The target was ribonuclease H from Coemansia guatemalensis, or possibly one domain of it. The site was a mostly helical surface with an adjoining loop, mixing charged side chains with hydrophobic ones.

Target sequence: MTIIYVDGSCVNVGTPNAVTAVGVYFGEGDRRNYSGKITGSIRDSNLAELEAVRRALIQLELDKPCDPNHLVIIRTDSQYAIDVVDKFSKAGARCPTSCCGVEYEIANDIVMRVRNLRCQVTLEKVRTNGGNTDHSMAHNLAIAAARA

The starting minibinder had 66 residues: VKESYREAFERYQRERLANAARAGGEAAEEAMANAFTKAELERARRRFAGEPELRRFVERVLRRFQ

Predicted complex (target, then binder):
């Protein structure tokens, strides 16, 4: 079983200097940990949270499980990201056109990557509290990237 | 015969790169550098040997990893 904590963050919201970023935390010292800005036009915190899930799958692919019974749990504080991924997973079809927008591009990539991994991937809601150190590590990674 | 998940994933990735190559420019290159890993782009470059314009676009995206 692999547990991954993710966070999408936006700093300077509502200003020309708004920056979105992603944090992905596998554990202390894990080489798959990720901290990076989201480039392009994403300045929406919901889309940043969704992008964090996509990035977690990319980082998982660096040392991907070989066992189809292996369980991967992605923990996010974003109910939006959970709902979007669930909706697109159930739809079962991809749309290759650009007319569907940024949410579709991210969500469809998530579904395609999960299918290609061939392990079991589940998203779980993490409760926002000041004591969850693993999710706080993902948050800190996102904030560090946004302010770098 | 039904397409495997890996074949479907590769076709999907090719379509994304092809769309970006038609748009062109630094914005399209940056978007693909963010959407793909270096390893994925290197594999794509090898698979596009028969499509020189698409291969050259992928090579431009790869320069952003250096």
């Amino acid at each position: 079983m692999t547990i991954i904590y993710v966070d999408g963050s936006c700093v300077n919201v509502g200003t020309p200097n708004a920056v979105t970023a992603v944090g992905v935390y596998f554990g202390e010292g894990d080489r798959r940990n990720y901290s990076g800005k989201i480039t392009g036009s994403i300045r929406d915190s919901n889309l940043a949270e969704l992008e964090a899930v996509r990035r977690a799958l990319i980082q998982l692919e660096l040392d991907k499980p070989c066992d189809p019974n292996h369980l991967v749990i992605i923990r996010t504080d974003s109910q939006y990201a959970i709902d979007v991924v669930d909706k697109f997973s159930k739809a079962g079809a991809r749309c290759p056109t650009s007319c569907c927008g940024v949410e579709y591009e991210i969500a469809n990539d998530i579904v395609m990557r999960v299918r290609n991994l061939r392990c079991q991937v589940t998203l779980e809601k993490v409760r926002t509290n000041g004591g969850n150190t693993d999710h706080s590590m993902a948050h800190n990674l996102a904030i560090a990237a946004a302010r770098a | 015969v039904k397409e495997s998940y890996r074949e479907a994933f590769e076709r999907y990735q090719r379509e994304r790169l092809a769309n970006a190559a038609r748009a062109g420019g630094e914005a399209a290159e940056e978007a693909m550098a963010n959407a793909f890993t270096k390893a994925e782009l290197e594999r794509a470059r090898r698979r596009f040997a028969g499509e020189p314009e698409l291969r050259r676009f992928v090579e431009r995206v790869l320069r952003r990893f250096q």

Its first helix laid Tyr5, Phe9, Tyr12 and Arg16 along the target from Asp109 to Arg118. From the second helix, Asn34 and Ala35 reached the area around target Thr39 and Arg54, while Glu40 in the third paired with target Arg113.

All structures here were predicted, and the binding outcomes were computed from their interfaces rather than measured. Each trial mutated the best design so far, called the baseline, and was compared with it.

## Trial 1: Leucine at 34

The mutation p.Asn34Leu was predicted to impair binding severely. Asn34 had hydrogen-bonded to target Thr39 and, through its backbone, to Arg54 and Arg55. Leucine has no polar side-chain atoms to offer Thr39, which may explain why the variant could not be placed reliably.

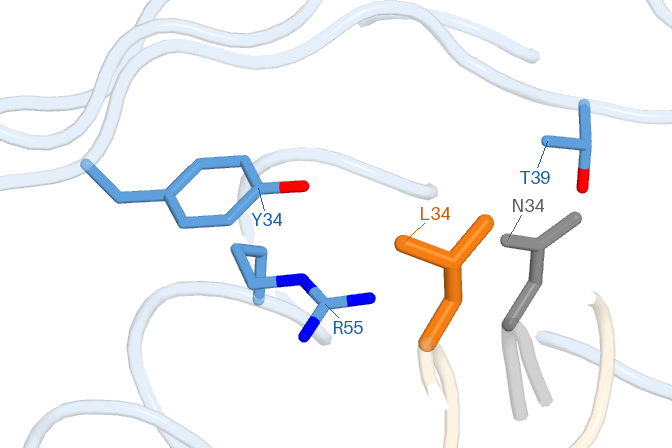
Binder p.Asn34Leu, old side chain in gray and new in orange, with target Tyr34, Thr39 and Arg55 in blue. Throughout, dashed lines are the polar contacts of just the one model drawn; the text goes by what most predictions agree on, which may be fewer bonds.

## Trial 2: Aspartate at 5

With p.Tyr5Asp, the design underperformed in silico. Tyrosine had rested against target Arg115 and Arg118, whereas aspartate only grazed Arg115 and Asn116, perhaps being too short to exploit its complementary charge. Binder Tyr12 also lost its hydrogen bond to target Asp109, and binder Arg16 came near the similarly charged target Arg113.

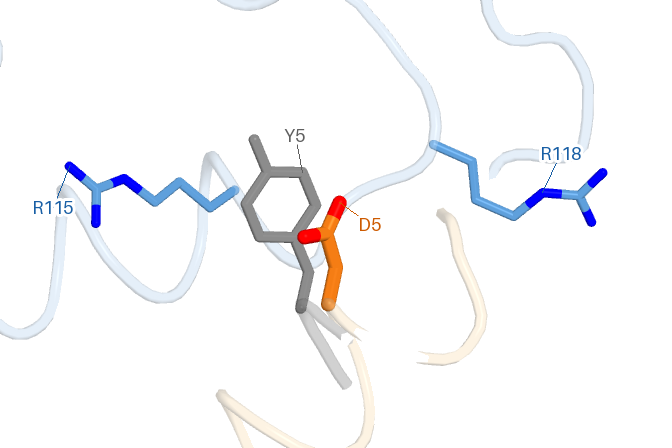
Binder p.Tyr5Asp with target Arg115 and Arg118.

## Trial 3: Aspartate at 34, serine at 35

Together, p.Asn34Asp and p.Ala35Ser underperformed badly in silico. Asp34 kept the contact with target Thr39 and added hydrogen bonds to the backbone of Thr39 and Gly40, while Ser35 leaned on target Arg54. However, both positions lost their backbone hydrogen bonds to Arg54, and binder Tyr12 lost its bond to target Asp109. Those losses may have outweighed the gains.

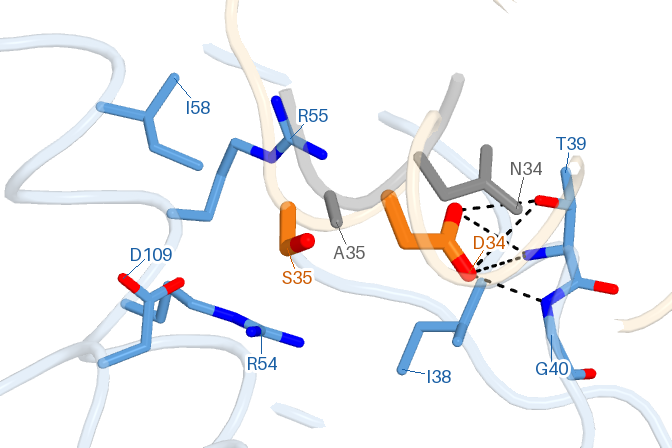
Binder p.Asn34Asp and p.Ala35Ser with target residues including Thr39, Gly40, Arg54 and Arg55.

## Trial 4: Tyrosine at 16

Introducing p.Arg16Tyr greatly impaired predicted binding. Arginine had formed a salt bridge with target Asp109, and the variant had no dependable placement. A neutral, rigid ring probably suited this acidic neighborhood less than a flexible, positive side chain.

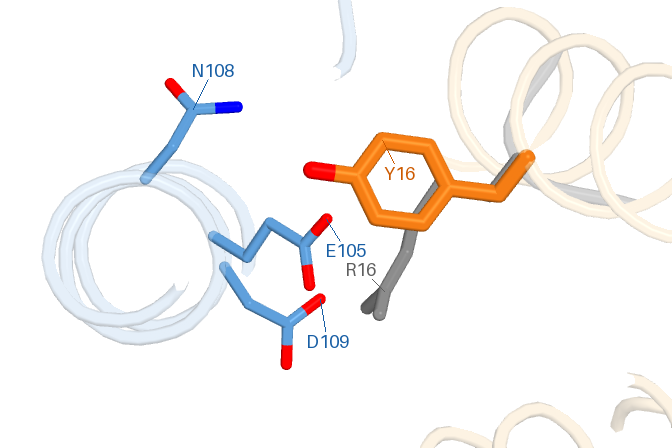
Binder p.Arg16Tyr overlaid on the baseline pose, with target Glu105, Asn108 and Asp109.

## Trial 5: Tryptophan at 35

The p.Ala35Trp variant outperformed the baseline in silico and replaced it. Alanine had made backbone hydrogen bonds to target Arg54 and Arg113. Tryptophan kept the first and settled against target Arg54, Glu105, Ile106 and Asp109. Its broad ring plausibly covered nonpolar surface that alanine could not reach, including the carbon stems of charged residues. The binder also shifted, and its Arg16 traded target Asp109 for Glu105 as a salt-bridge partner.

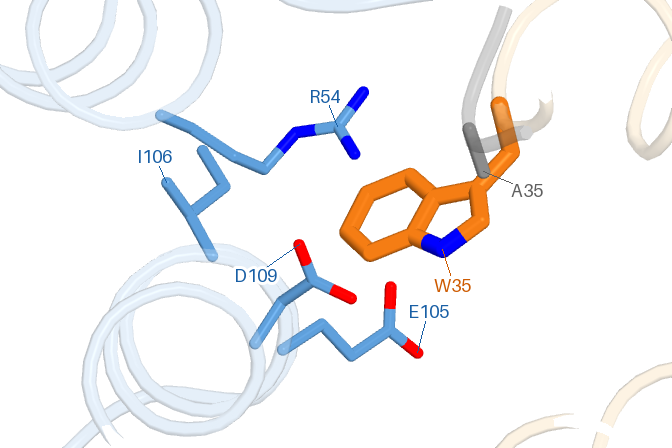
Binder p.Ala35Trp with target Arg54, Glu105, Ile106 and Asp109.

## Trial 6: Lysine at 9, glutamine at 12

Combining p.Phe9Lys and p.Tyr12Gln was predicted to impair binding sharply. Phe9 had lain against target Met112, Arg113 and Asn116, while Tyr12 touched Met112 and hydrogen-bonded to Asp109. The variant's position was uncertain, possibly because two flexible, polar side chains could not replace the rings around the methionine.

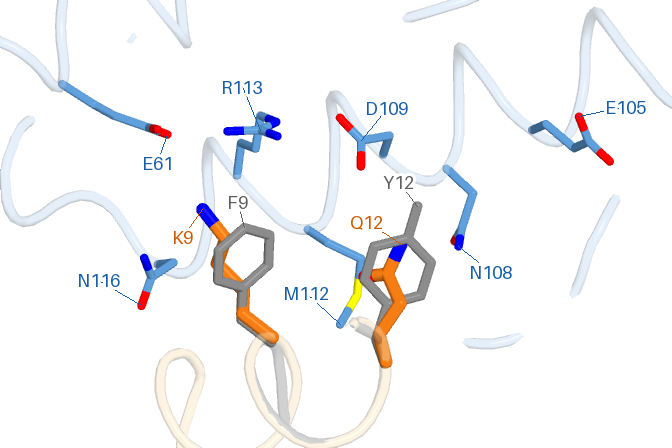
Binder p.Phe9Lys and p.Tyr12Gln overlaid on the baseline pose, with target residues including Asp109, Met112 and Arg113.

## Trial 7: Lysine at 8

In the first helix, p.Ala8Lys underperformed by a wide margin in silico. Both alanine and lysine merely brushed target Met112, and binder Asn34 gained a backbone hydrogen bond to target Arg55. The contacts did not explain the drop.

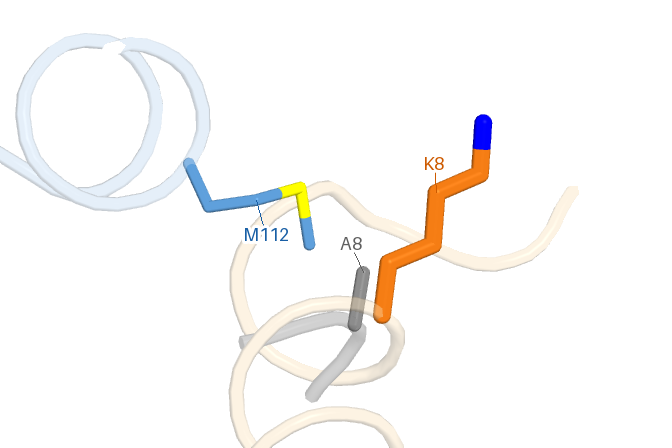
Binder p.Ala8Lys with target Met112.

## Trial 8: Aspartate at 34

On its own, p.Asn34Asp left predicted binding about the same and was not kept. Like the similarly shaped asparagine, aspartate touched and hydrogen-bonded to target Thr39, and it added a backbone bond to target Arg55. This cast suspicion on the serine in trial 3, although the baseline had changed in between.

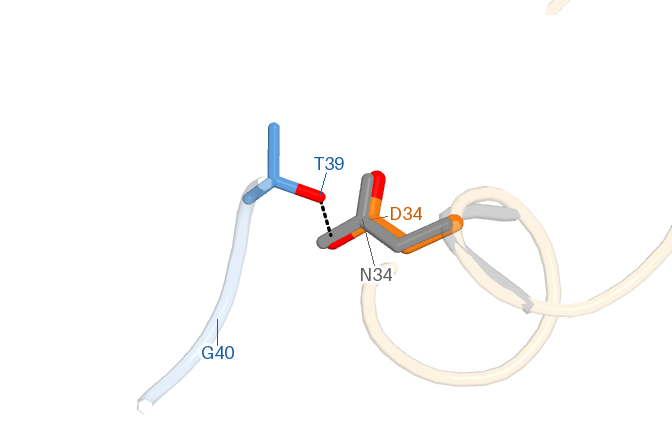
Binder p.Asn34Asp with target Thr39 and Gly40.

## Trial 9: Tyrosine at 35

The swap p.Trp35Tyr strongly impaired modelled binding. Tryptophan had spanned target Arg54, Glu105, Ile106 and Asp109, but tyrosine yielded no trustworthy complex. The size and shape of the double ring seemed to matter more than simply being aromatic.

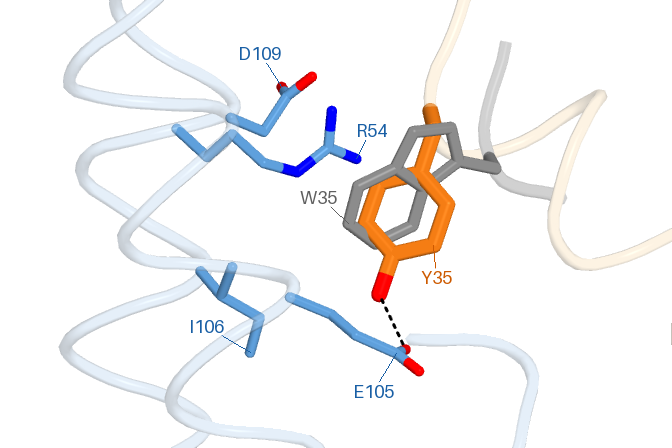
Binder p.Trp35Tyr with target Arg54, Glu105, Ile106 and Asp109.

## Trial 10: Leucine at 9, lysine at 12

A design with p.Phe9Leu and p.Tyr12Lys underperformed heavily in silico. Both rings beside target Met112 were gone, and no reliable arrangement emerged. Leucine is hydrophobic and lysine could in principle pair with target Asp109, but together they apparently could not stand in for flat aromatic surfaces.

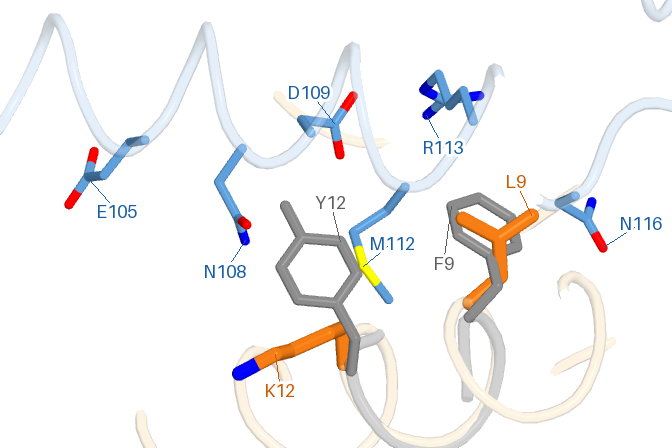
Binder p.Phe9Leu and p.Tyr12Lys overlaid on the baseline pose, with target residues including Asp109, Met112 and Asn116.

## Trial 11: Arginine at 9, methionine at 16

Predicted binding was greatly impaired by p.Phe9Arg with p.Arg16Met. The binder adopted a different pose, in which Arg9 had no consistent partner and Met16 lay against target Glu61. Loss of the ring on target Met112, loss of the salt bridge to target Glu105 and repulsion from target Arg113 could all have contributed.

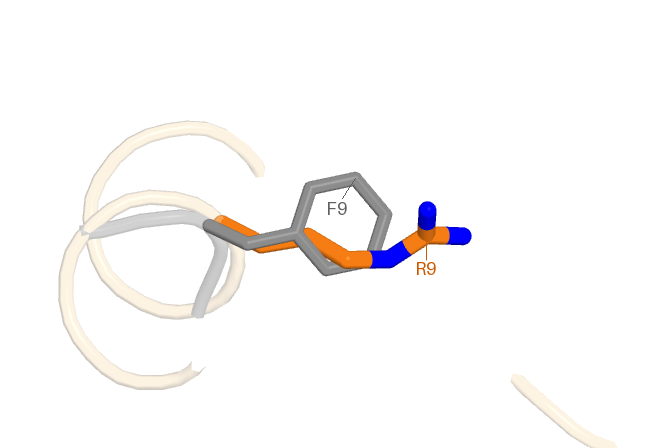
Binder p.Phe9Arg, with the old binder overlaid on the new pose and no target residue near enough to draw.

## Trial 12: Threonine at 12, lysine at 40

The pair p.Tyr12Thr and p.Glu40Lys markedly underperformed in silico, leaving the binder's placement unresolved. Threonine probably lacked tyrosine's reach toward target Asp109 and Met112. Lysine might have relieved Glu40's like-charge encounter with target Glu61, but it could not preserve the salt bridge to target Arg113.

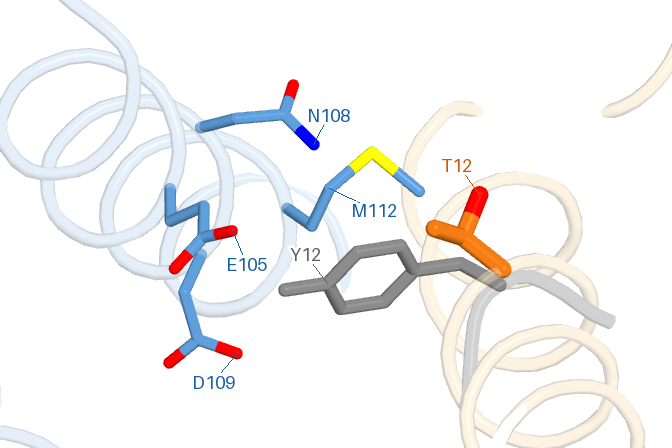
Binder p.Tyr12Thr overlaid on the baseline pose, with target Glu105, Asn108, Asp109 and Met112.

## Trial 13: Proline at 9

The mutation p.Phe9Pro was predicted to impair binding severely, and it gave no convincing complex. It removed the ring that met target Met112, Arg113 and Asn116. Lacking a backbone amide hydrogen, proline may also have disrupted the first helix.

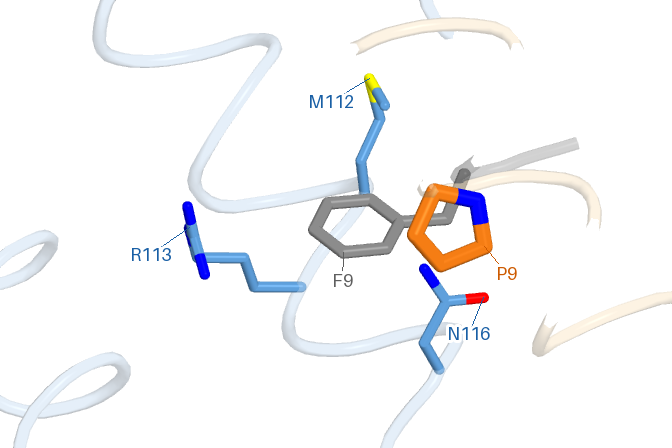
Binder p.Phe9Pro with target Met112, Arg113 and Asn116.

## Trial 14: Alanine at 9

With p.Phe9Ala, the binder again underperformed badly in silico and could not be positioned with confidence. Alanine is comfortable in helices, so this result pointed more directly to the value of the ring's contacts with target Met112, Arg113 and Asn116.

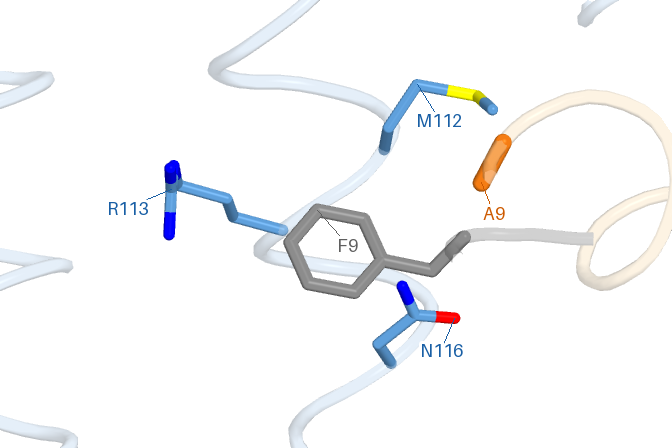
Binder p.Phe9Ala with target Met112, Arg113 and Asn116.

## Trial 15: Glutamine at 5, tyrosine at 40

Pairing p.Tyr5Gln with p.Glu40Tyr impaired predicted binding. Gln5 only skimmed target Arg115, where tyrosine had rested, and Tyr40 gave up the salt bridge to target Arg113 without finding a stable contact. A backbone hydrogen bond gained between binder Asn34 and target Arg55 apparently did not compensate.

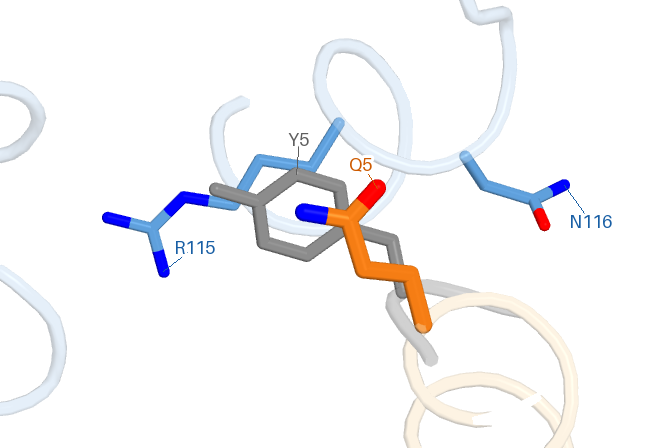
Binder p.Tyr5Gln with target Arg115 and Asn116.

## Trial 16: Tyrosine at 9, glutamate at 13

Together, p.Phe9Tyr and p.Gln13Glu underperformed greatly in silico, with no secure placement. Phe9 had sat against target Met112, Arg113 and Asn116, while Gln13, one helical turn along, had scarcely reached Arg113. The added hydroxyl may have fitted poorly, but its effect could not be separated from that of the new charge.

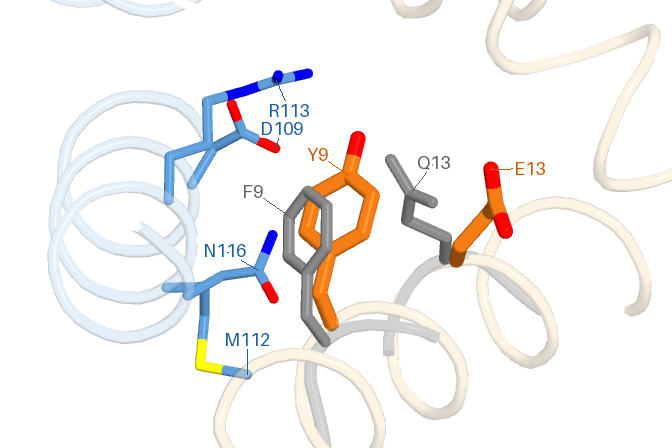
Binder p.Phe9Tyr and p.Gln13Glu overlaid on the baseline pose, with target Asp109, Met112, Arg113 and Asn116.

## Trial 17: Glutamate at 5, aspartate at 37

Combining p.Tyr5Glu and p.Thr37Asp was predicted to improve binding, and both were kept. Glu5 maintained tyrosine's contact with target Arg115. In a binder loop, Thr37 had lightly touched target Arg55 and Ile58, whereas Asp37 sat more fully against Ile58. Binder Asn34 also regained its backbone hydrogen bond to Arg55. Extra negative charge may have suited this arginine-rich surface, though neither residue formed a salt bridge and neither mutation was tested alone.

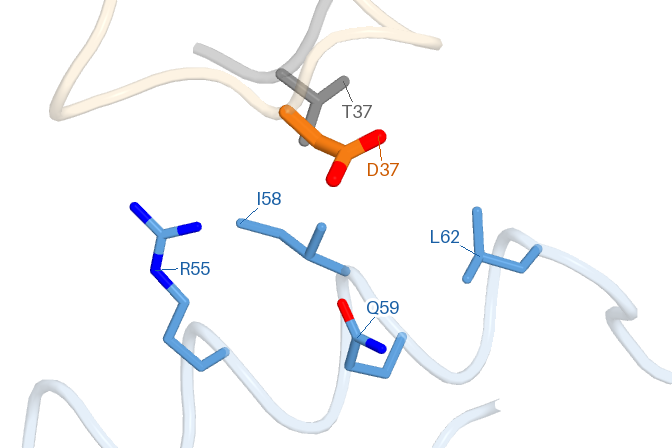
Binder p.Thr37Asp with target Arg55, Ile58, Gln59 and Leu62.

## The resulting design

The best design carried p.Tyr5Glu, p.Ala35Trp and p.Thr37Asp. It far outperformed the starting binder in silico, and its interface was predicted with confidence.

Final sequence: VKESEREAFERYQRERLANAARAGGEAAEEAMANWFDKAELERARRRFAGEPELRRFVERVLRRFQ

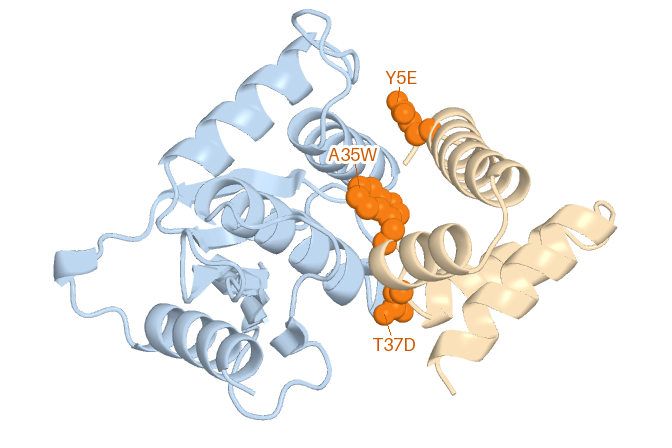
The final complex, with the target in pale blue, the binder in pale orange and side chains changed from the start as orange spheres.

## What this target wanted

The predictions favored an interface built on aromatic binder residues: Trp35 against target Arg54 and Ile106, Phe9 against Met112 and Arg113, and Tyr12 beside Met112 and Asp109. Single mutations supported the first two, whereas Tyr12 was only changed alongside other residues.

Around these, they favored a positive Arg16 facing the target's acidic patch and asparagine or aspartate at binder position 34 to hydrogen-bond with target Thr39. Paired mutations gave weaker support for Glu40 opposite target Arg113 and Asp37 beside target Ile58. At binder position 5, tyrosine and glutamate both sustained contact with target Arg115.

The predictions argued against replacing the binder's Phe9 or shrinking its Trp35, and against aspartate at 5, lysine at 8, tyrosine at 16 or leucine at 34.